The surface this binder covers is a mostly helical patch on an RNA polymerase sigma-70 region 2 domain-containing protein. Methionine, leucine, valine and tyrosine side chains form a greasy center, bordered by several aspartates and a lysine.

Target sequence: MAHHVKNKDLREEIIICKEQDKLTDKALDMFMVMAEKFSNKLTYVYPEDKEDCISFAVMDCYQYWRGYDPEKSQNAFAYYTQIIKNGFAKGWRRLYGNMPKSSKISISQHSIYNL

Starting minibinder, 63 residues: MDIKKVIRVLSDTKDYFKKKDPGKPPSKITIEDVLEFYRAMGIPESDLSKRDIKMLQILLKMQ

Structure prediction before any mutation:
């Protein structure tokens, strides 16, 4: 069961994707796993809000995946995690940005998971 | 799950039009192009739910 995405596996898969200029199913699955794991760090008003944020994060990965340069950095995991974080921030702001508690989401600031 | 299907559909549509209309940039693919791809493959348009179409439209705007 693949419940973690290892940097080495991600980096190697992105190299394959770049060689063919197309995301593989395996890379897309890795993005899904990373987004799902990140989603568990936040609290949502409705269950469907979690799925919306995951979708935005994975859409961002699909849009910008070519931006990682394996020649310049060995840390693919950090690169795609940042894309995922930005996608969740956009999604969370779209969902809750007009609420009284509409401050920018911060895992350490809004999550009981840090206490 | 739903987003993986949507991304696959868009990716396959881009591959289809790369062969059929090489002058069309992949960033210019529209929802009508996705539906044309479906018709060409013999897949009924009802295979795409309203949510799938909404997600496709969001994804197409991000291009």

All structures and outcomes here come from a structure prediction model, and none has been measured at the bench.

The binder presents its first and third helices. On the first, Ile3 and Ile7 make nonpolar contacts, while Lys4 and Arg8 pair with target Asp29 and Asp25. On the third, Met55, Ile58, Leu59 and Met62 gather around target Met59. Each mutant is built on and compared with the working design, meaning the best so far, and the residues swapped are always the binder's.

We begin with glutamate in place of Lys28, a loop residue with no steady target contact, and tyrosine in place of Met55, which lies against target Met59. Predicted binding is stronger, and both swaps enter the working design. Tyr55 keeps that contact, adds packing against target Ser55 and hydrogen-bonds to target Asp52. Glu28 makes no lasting contact, so the tyrosine is the likelier cause, though the two are not tested separately.

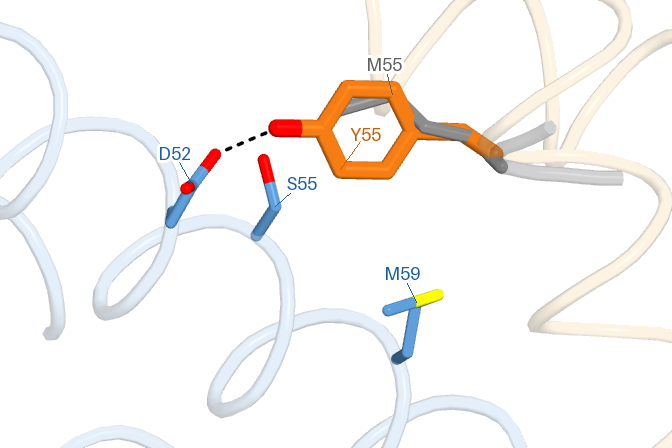
Tyrosine in place of Met55 beside target Asp52, Ser55 and Met59, with the old side chain gray, the new one orange and target residues blue. In every panel, a dashed line is a polar contact in that particular model; only those that persist from model to model count as bonds in the text.

The next mutant has tyrosine in place of both Lys4, the partner of target Asp29, and Leu59, which rests on target Met59 and Tyr62. It ranks far worse, and the model no longer places the binder with confidence. The lost charge pair, crowding at position 59, or both could be responsible.

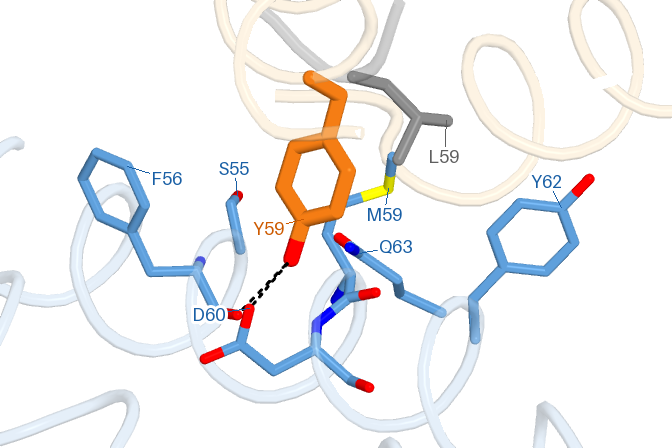
Tyrosine in place of Leu59, with target Met59, Tyr62 and neighboring residues.

Now take glutamine in place of Arg51, which only grazes target Glu51, and phenylalanine in place of Tyr55, the hydrogen-bond partner of target Asp52. Predicted binding is much weaker. Phe55 still meets target Ser55 and Met59 but has no hydroxyl for the aspartate, Gln51 finds no steady partner, and binder Lys14 loses its hydrogen bond to target Tyr62. Removing both a hydroxyl and a positive charge near acidic residues is a plausible cause.

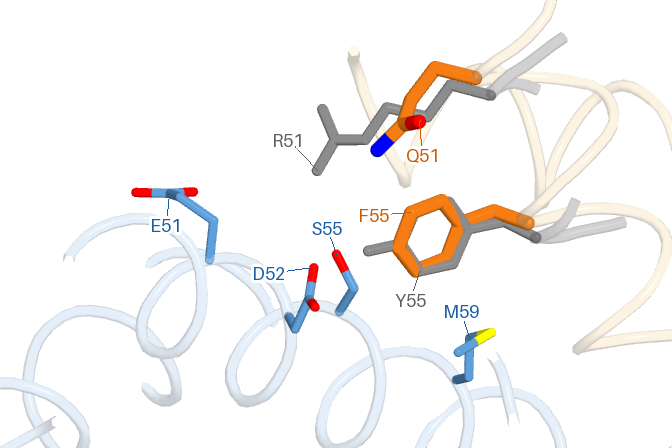
Phenylalanine in place of Tyr55 and glutamine in place of Arg51, near target Glu51, Asp52, Ser55 and Met59.

Lysine in place of Arg51 changes that same lightly engaged residue on its own. This is expected to help, and it is carried forward. Lys51 forms a salt bridge with target Asp52. Since the charge is unchanged, the gain probably comes from how the side chain positions it.

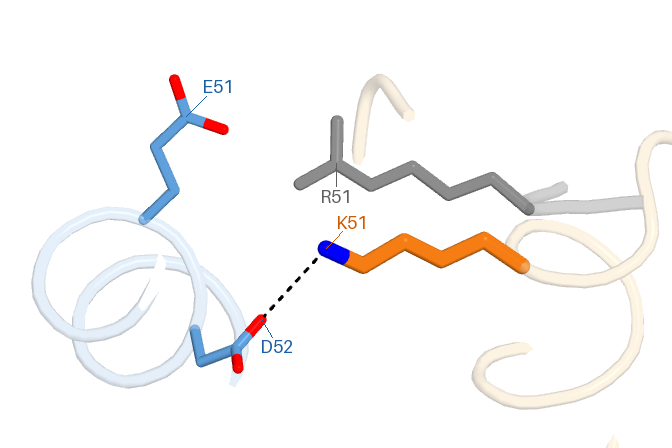
Lysine in place of Arg51, with target Glu51 and Asp52.

Alanine in place of Leu59 shortens a side chain that spans target Met59 and Tyr62. The mutant ranks worse. Ala59 still touches the methionine and makes a backbone hydrogen bond to target Gln63, but it no longer reaches the tyrosine, which suggests that leucine's extra nonpolar surface matters.

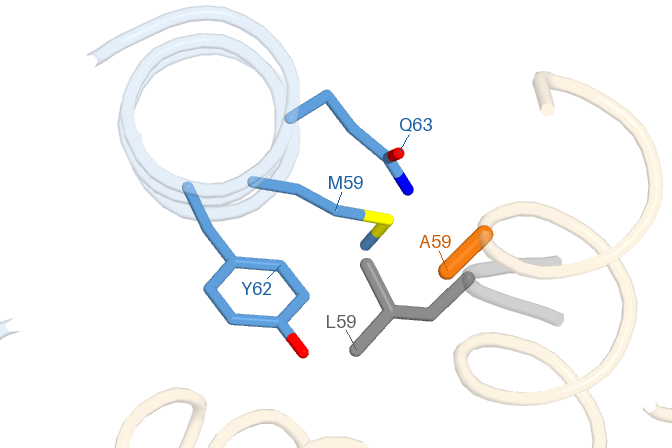
Alanine in place of Leu59, with target Met59, Tyr62 and Gln63.

Glutamate in place of Tyr55 replaces the ring that sits against target Ser55 and Met59 and bonds to Asp52. The swap is expected to hurt badly. Glu55 hydrogen-bonds to the serine and touches the methionine, but the aspartate bond is gone, and binder Lys4 slips off target Met32. A carboxylate probably suits neither the nearby acid nor the greasy surface.

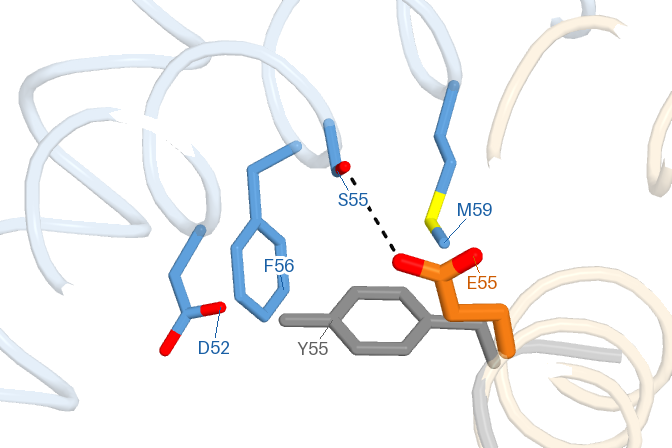
Glutamate in place of Tyr55, among target Asp52, Ser55, Phe56 and Met59.

Next comes glutamate in place of both Asp52 and Lys54 on the binder's third helix, neither of which has a steady target contact. Predicted binding is stronger, and the working design takes both. Glu54 forms a salt bridge with target Arg94, while binder Tyr55 gains packing against target Asp52 and Phe56. Glu52 stays unengaged, so the charge reversal at 54 is the more likely contributor, though it is not isolated.

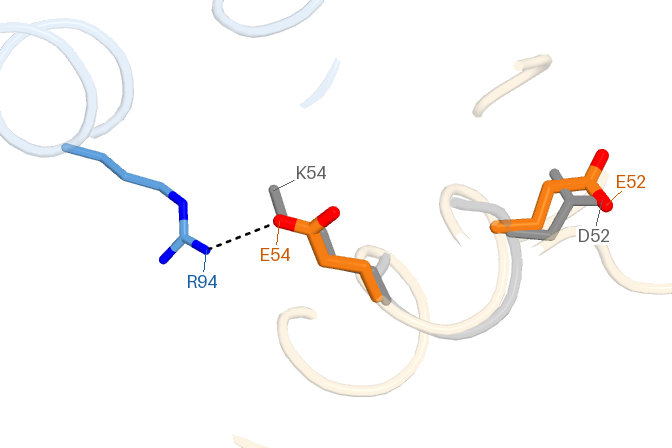
Glutamate in place of Lys54 and Asp52, with target Arg94.

On the first helix, a mutant combines alanine in place of Arg8, which pairs with target Asp25, and glutamate in place of Leu10, which just brushes target Tyr62. It ranks worse. Glu10 packs against and hydrogen-bonds to the tyrosine, but the Asp25 salt bridge disappears, and binder Ile7 and Tyr55 lose packing against target Val58 and Asp52, respectively. The new bond apparently fails to cover these losses.

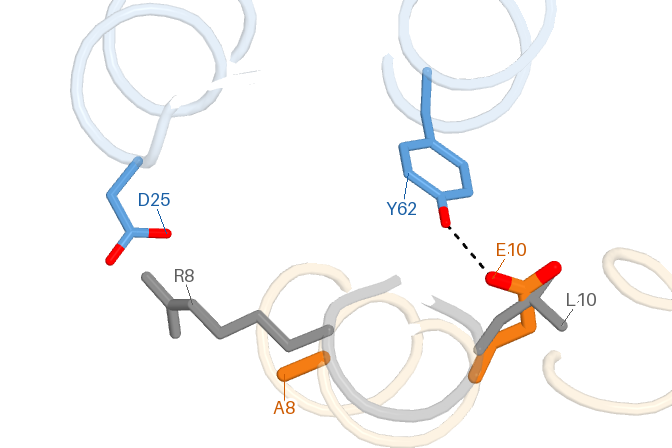
Glutamate in place of Leu10 and alanine in place of Arg8, with target Asp25 and Tyr62.

Alanine in place of Glu32 alters a second-helix position with no steady target contact. Predicted binding is about the same, and the swap is not kept. The alanine is equally uninvolved, as fits a site away from the interface.

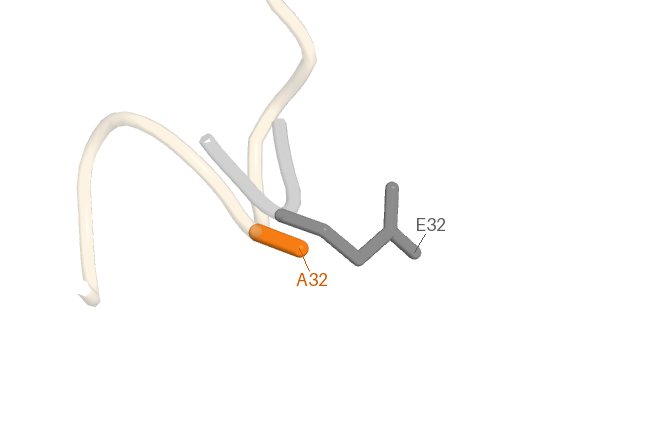
Alanine in place of Glu32, with no target residue close enough to draw.

At the binder's C-terminus, tyrosine goes in place of Gln63, which lightly touches the target's own Gln63. Predicted binding is much weaker. The ring packs against that glutamine, while binder Tyr55 loses its packing against target Asp52. The bulk may shift the third helix, but the contacts hardly explain so large a drop.

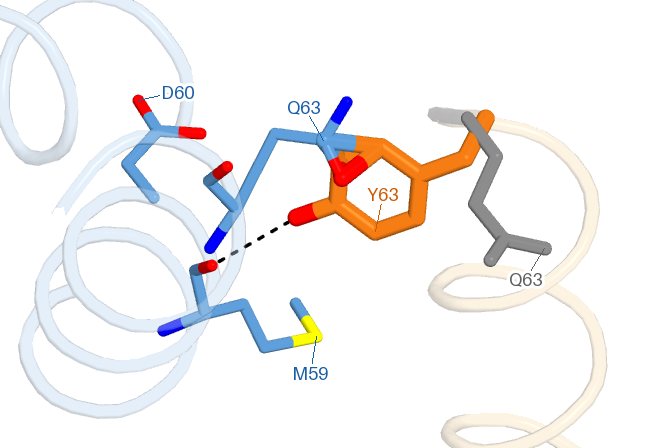
Tyrosine in place of binder Gln63, near target Met59, Asp60 and Gln63.

Glutamate in place of Ser11 lengthens a residue that skims target Lys22 and Tyr62. The ranking is essentially unchanged, so serine stays. Glu11 hydrogen-bonds to the tyrosine, and both it and binder Leu10 pack there, but binder Ile7 loses target Val58. The gains and the loss may cancel.

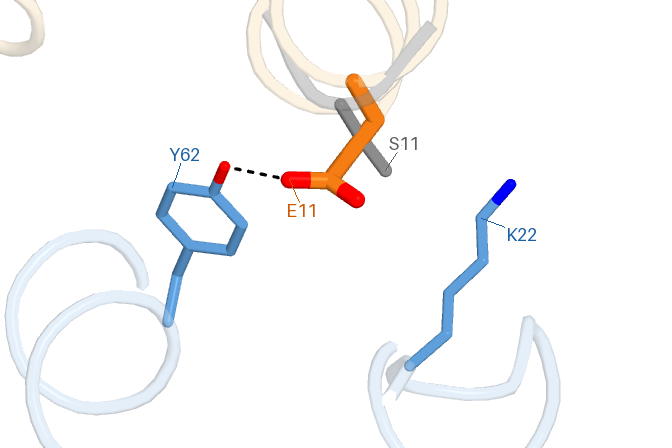
Glutamate in place of Ser11, with target Lys22 and Tyr62.

Another mutant pairs proline in place of Lys50, which has no steady target contact, with glutamine in place of Leu59, which lies across target Met59 and Tyr62. Together they are expected to hurt. Pro50 stays clear of the target, and Gln59 trades both packing contacts for a hydrogen bond to target Gln63. Binder Met62 also comes off target Met59 and Asp60. As with alanine, losing the leucine's fit is the likely problem.

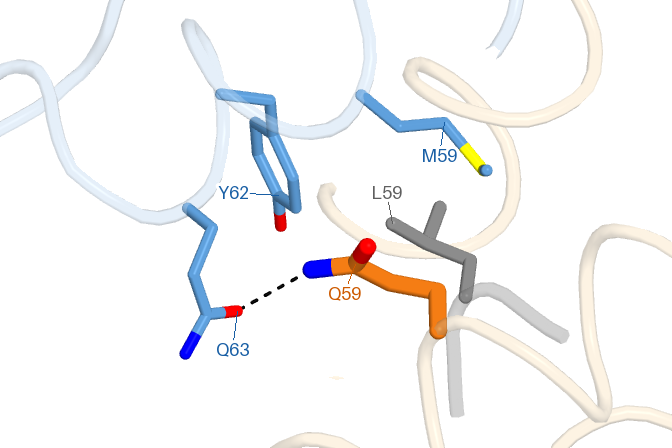
Glutamine in place of Leu59, with target Met59, Tyr62 and Gln63.

Phenylalanine in place of Leu10 enlarges a side chain in only glancing contact with target Tyr62. It ranks about level and is set aside. Phe10 does pack against the tyrosine, and the Gln63 residues of the two chains form a hydrogen bond, so extra contacts need not improve a prediction.

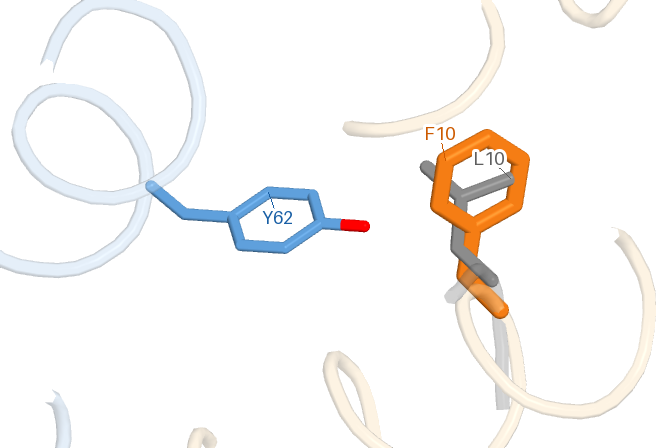
Phenylalanine in place of Leu10, beside target Tyr62.

Alanine in place of Val9 changes a first-helix residue with no steady hold on the target. This mutant ranks better and becomes the working design. Ala9 makes no contact either, but binder Ser11 now packs against target Tyr62 and binder Asp15 against target Lys22, while Tyr55 loses its packing against target Asp52. Alanine favors helices more than valine does, so the benefit may be indirect.

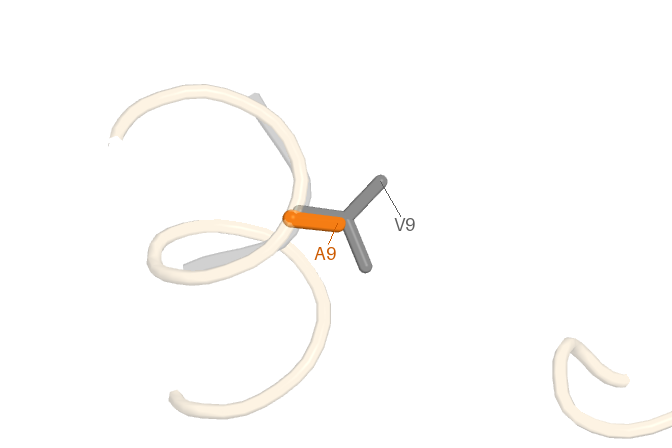
Alanine in place of Val9, with no target residue near enough to show.

Phenylalanine in place of Met62 replaces a flexible chain that touches target Met59, Asp60 and Gln63. Predicted binding is weaker. Phe62 keeps the packing and backbone hydrogen bond with the glutamine but loses the other two residues, perhaps because a rigid ring cannot follow the surface as methionine does.

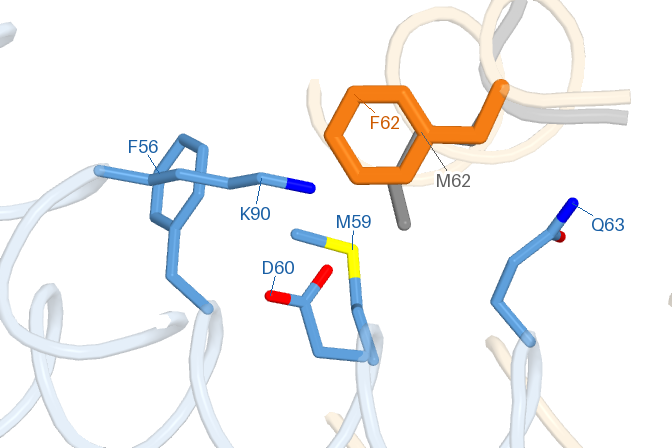
Phenylalanine in place of Met62, with target Phe56, Met59, Asp60, Gln63 and Lys90.

Lysine in place of Arg8 changes the partner of target Asp25. Predicted binding barely moves, and arginine is retained. The salt bridge survives, although binder Lys4 loses target Met32, so either positive side chain seems to serve here.

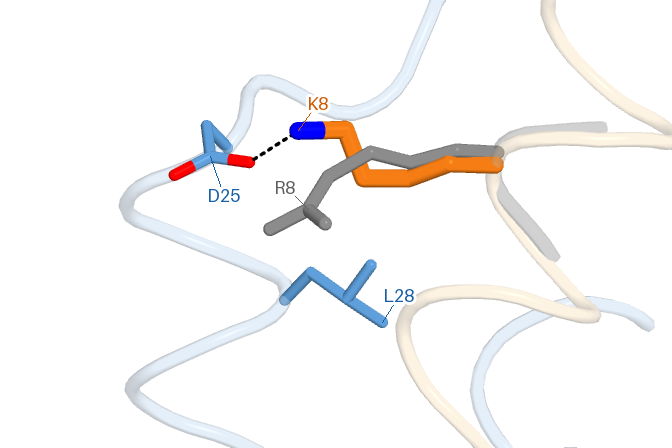
Lysine in place of Arg8, with target Asp25 and Leu28.

Alanine in place of Glu32 is then combined with proline in place of Lys50, both positions lacking steady target contacts. The mutant ranks about the same and is not adopted. Neither new residue engages the target, though binder Arg8 now sits near the like charge of target Lys22. The proline's apparent harmlessness here points to Gln59 as the trouble in the earlier pairing.

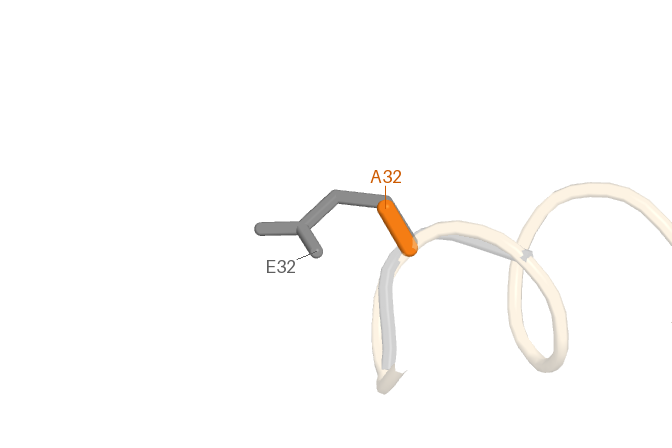
Alanine in place of Glu32, shown without target residues because none is nearby.

The best design overall is the one that took alanine in place of Val9, and it also carries Glu28, Lys51, Glu52, Glu54 and Tyr55. It ranks far better than the start, with a confidently predicted interface.

Final sequence: MDIKKVIRALSDTKDYFKKKDPGKPPSEITIEDVLEFYRAMGIPESDLSKKEIEYLQILLKMQ

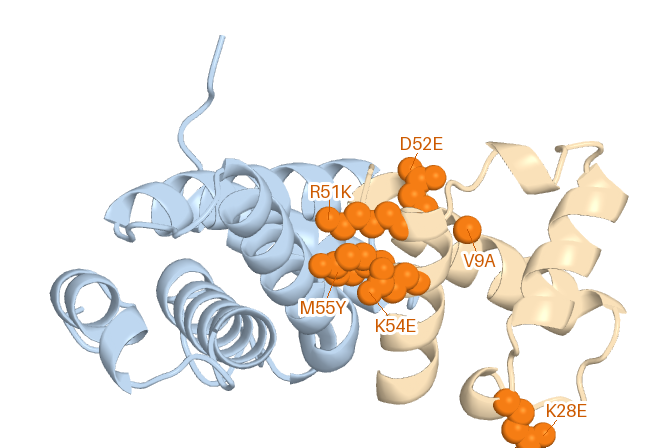
The final complex, with the target pale blue, the binder pale orange and side chains that differ from the start as orange spheres.

Against this target, the predictions favor nonpolar packing around its Met59 and Tyr62, edged with complementary charges. Binder Ile3 and Ile7, never varied here, cover target Leu28, Met32 and Val58. Leucine is preferred at binder position 59 and flexible methionine at 62. Position 55 does best with tyrosine, whose ring packs while its hydroxyl reaches target Asp52.

Around the rim, the favored binder has lysine at 51 for target Asp52, lysine at 4 for Asp29, arginine or lysine at 8 for Asp25, and glutamate at 54 for Arg94. Its Asp12 and Asp15 pair with target Lys22, and its Lys14 bonds to target Tyr62. Alanine is favored at binder position 9, while extra contacts from 10 or 11 bring no clear predicted gain. The predictions argue against an acid at 55, a small or polar residue at 59, and aromatic rings at 62 or 63.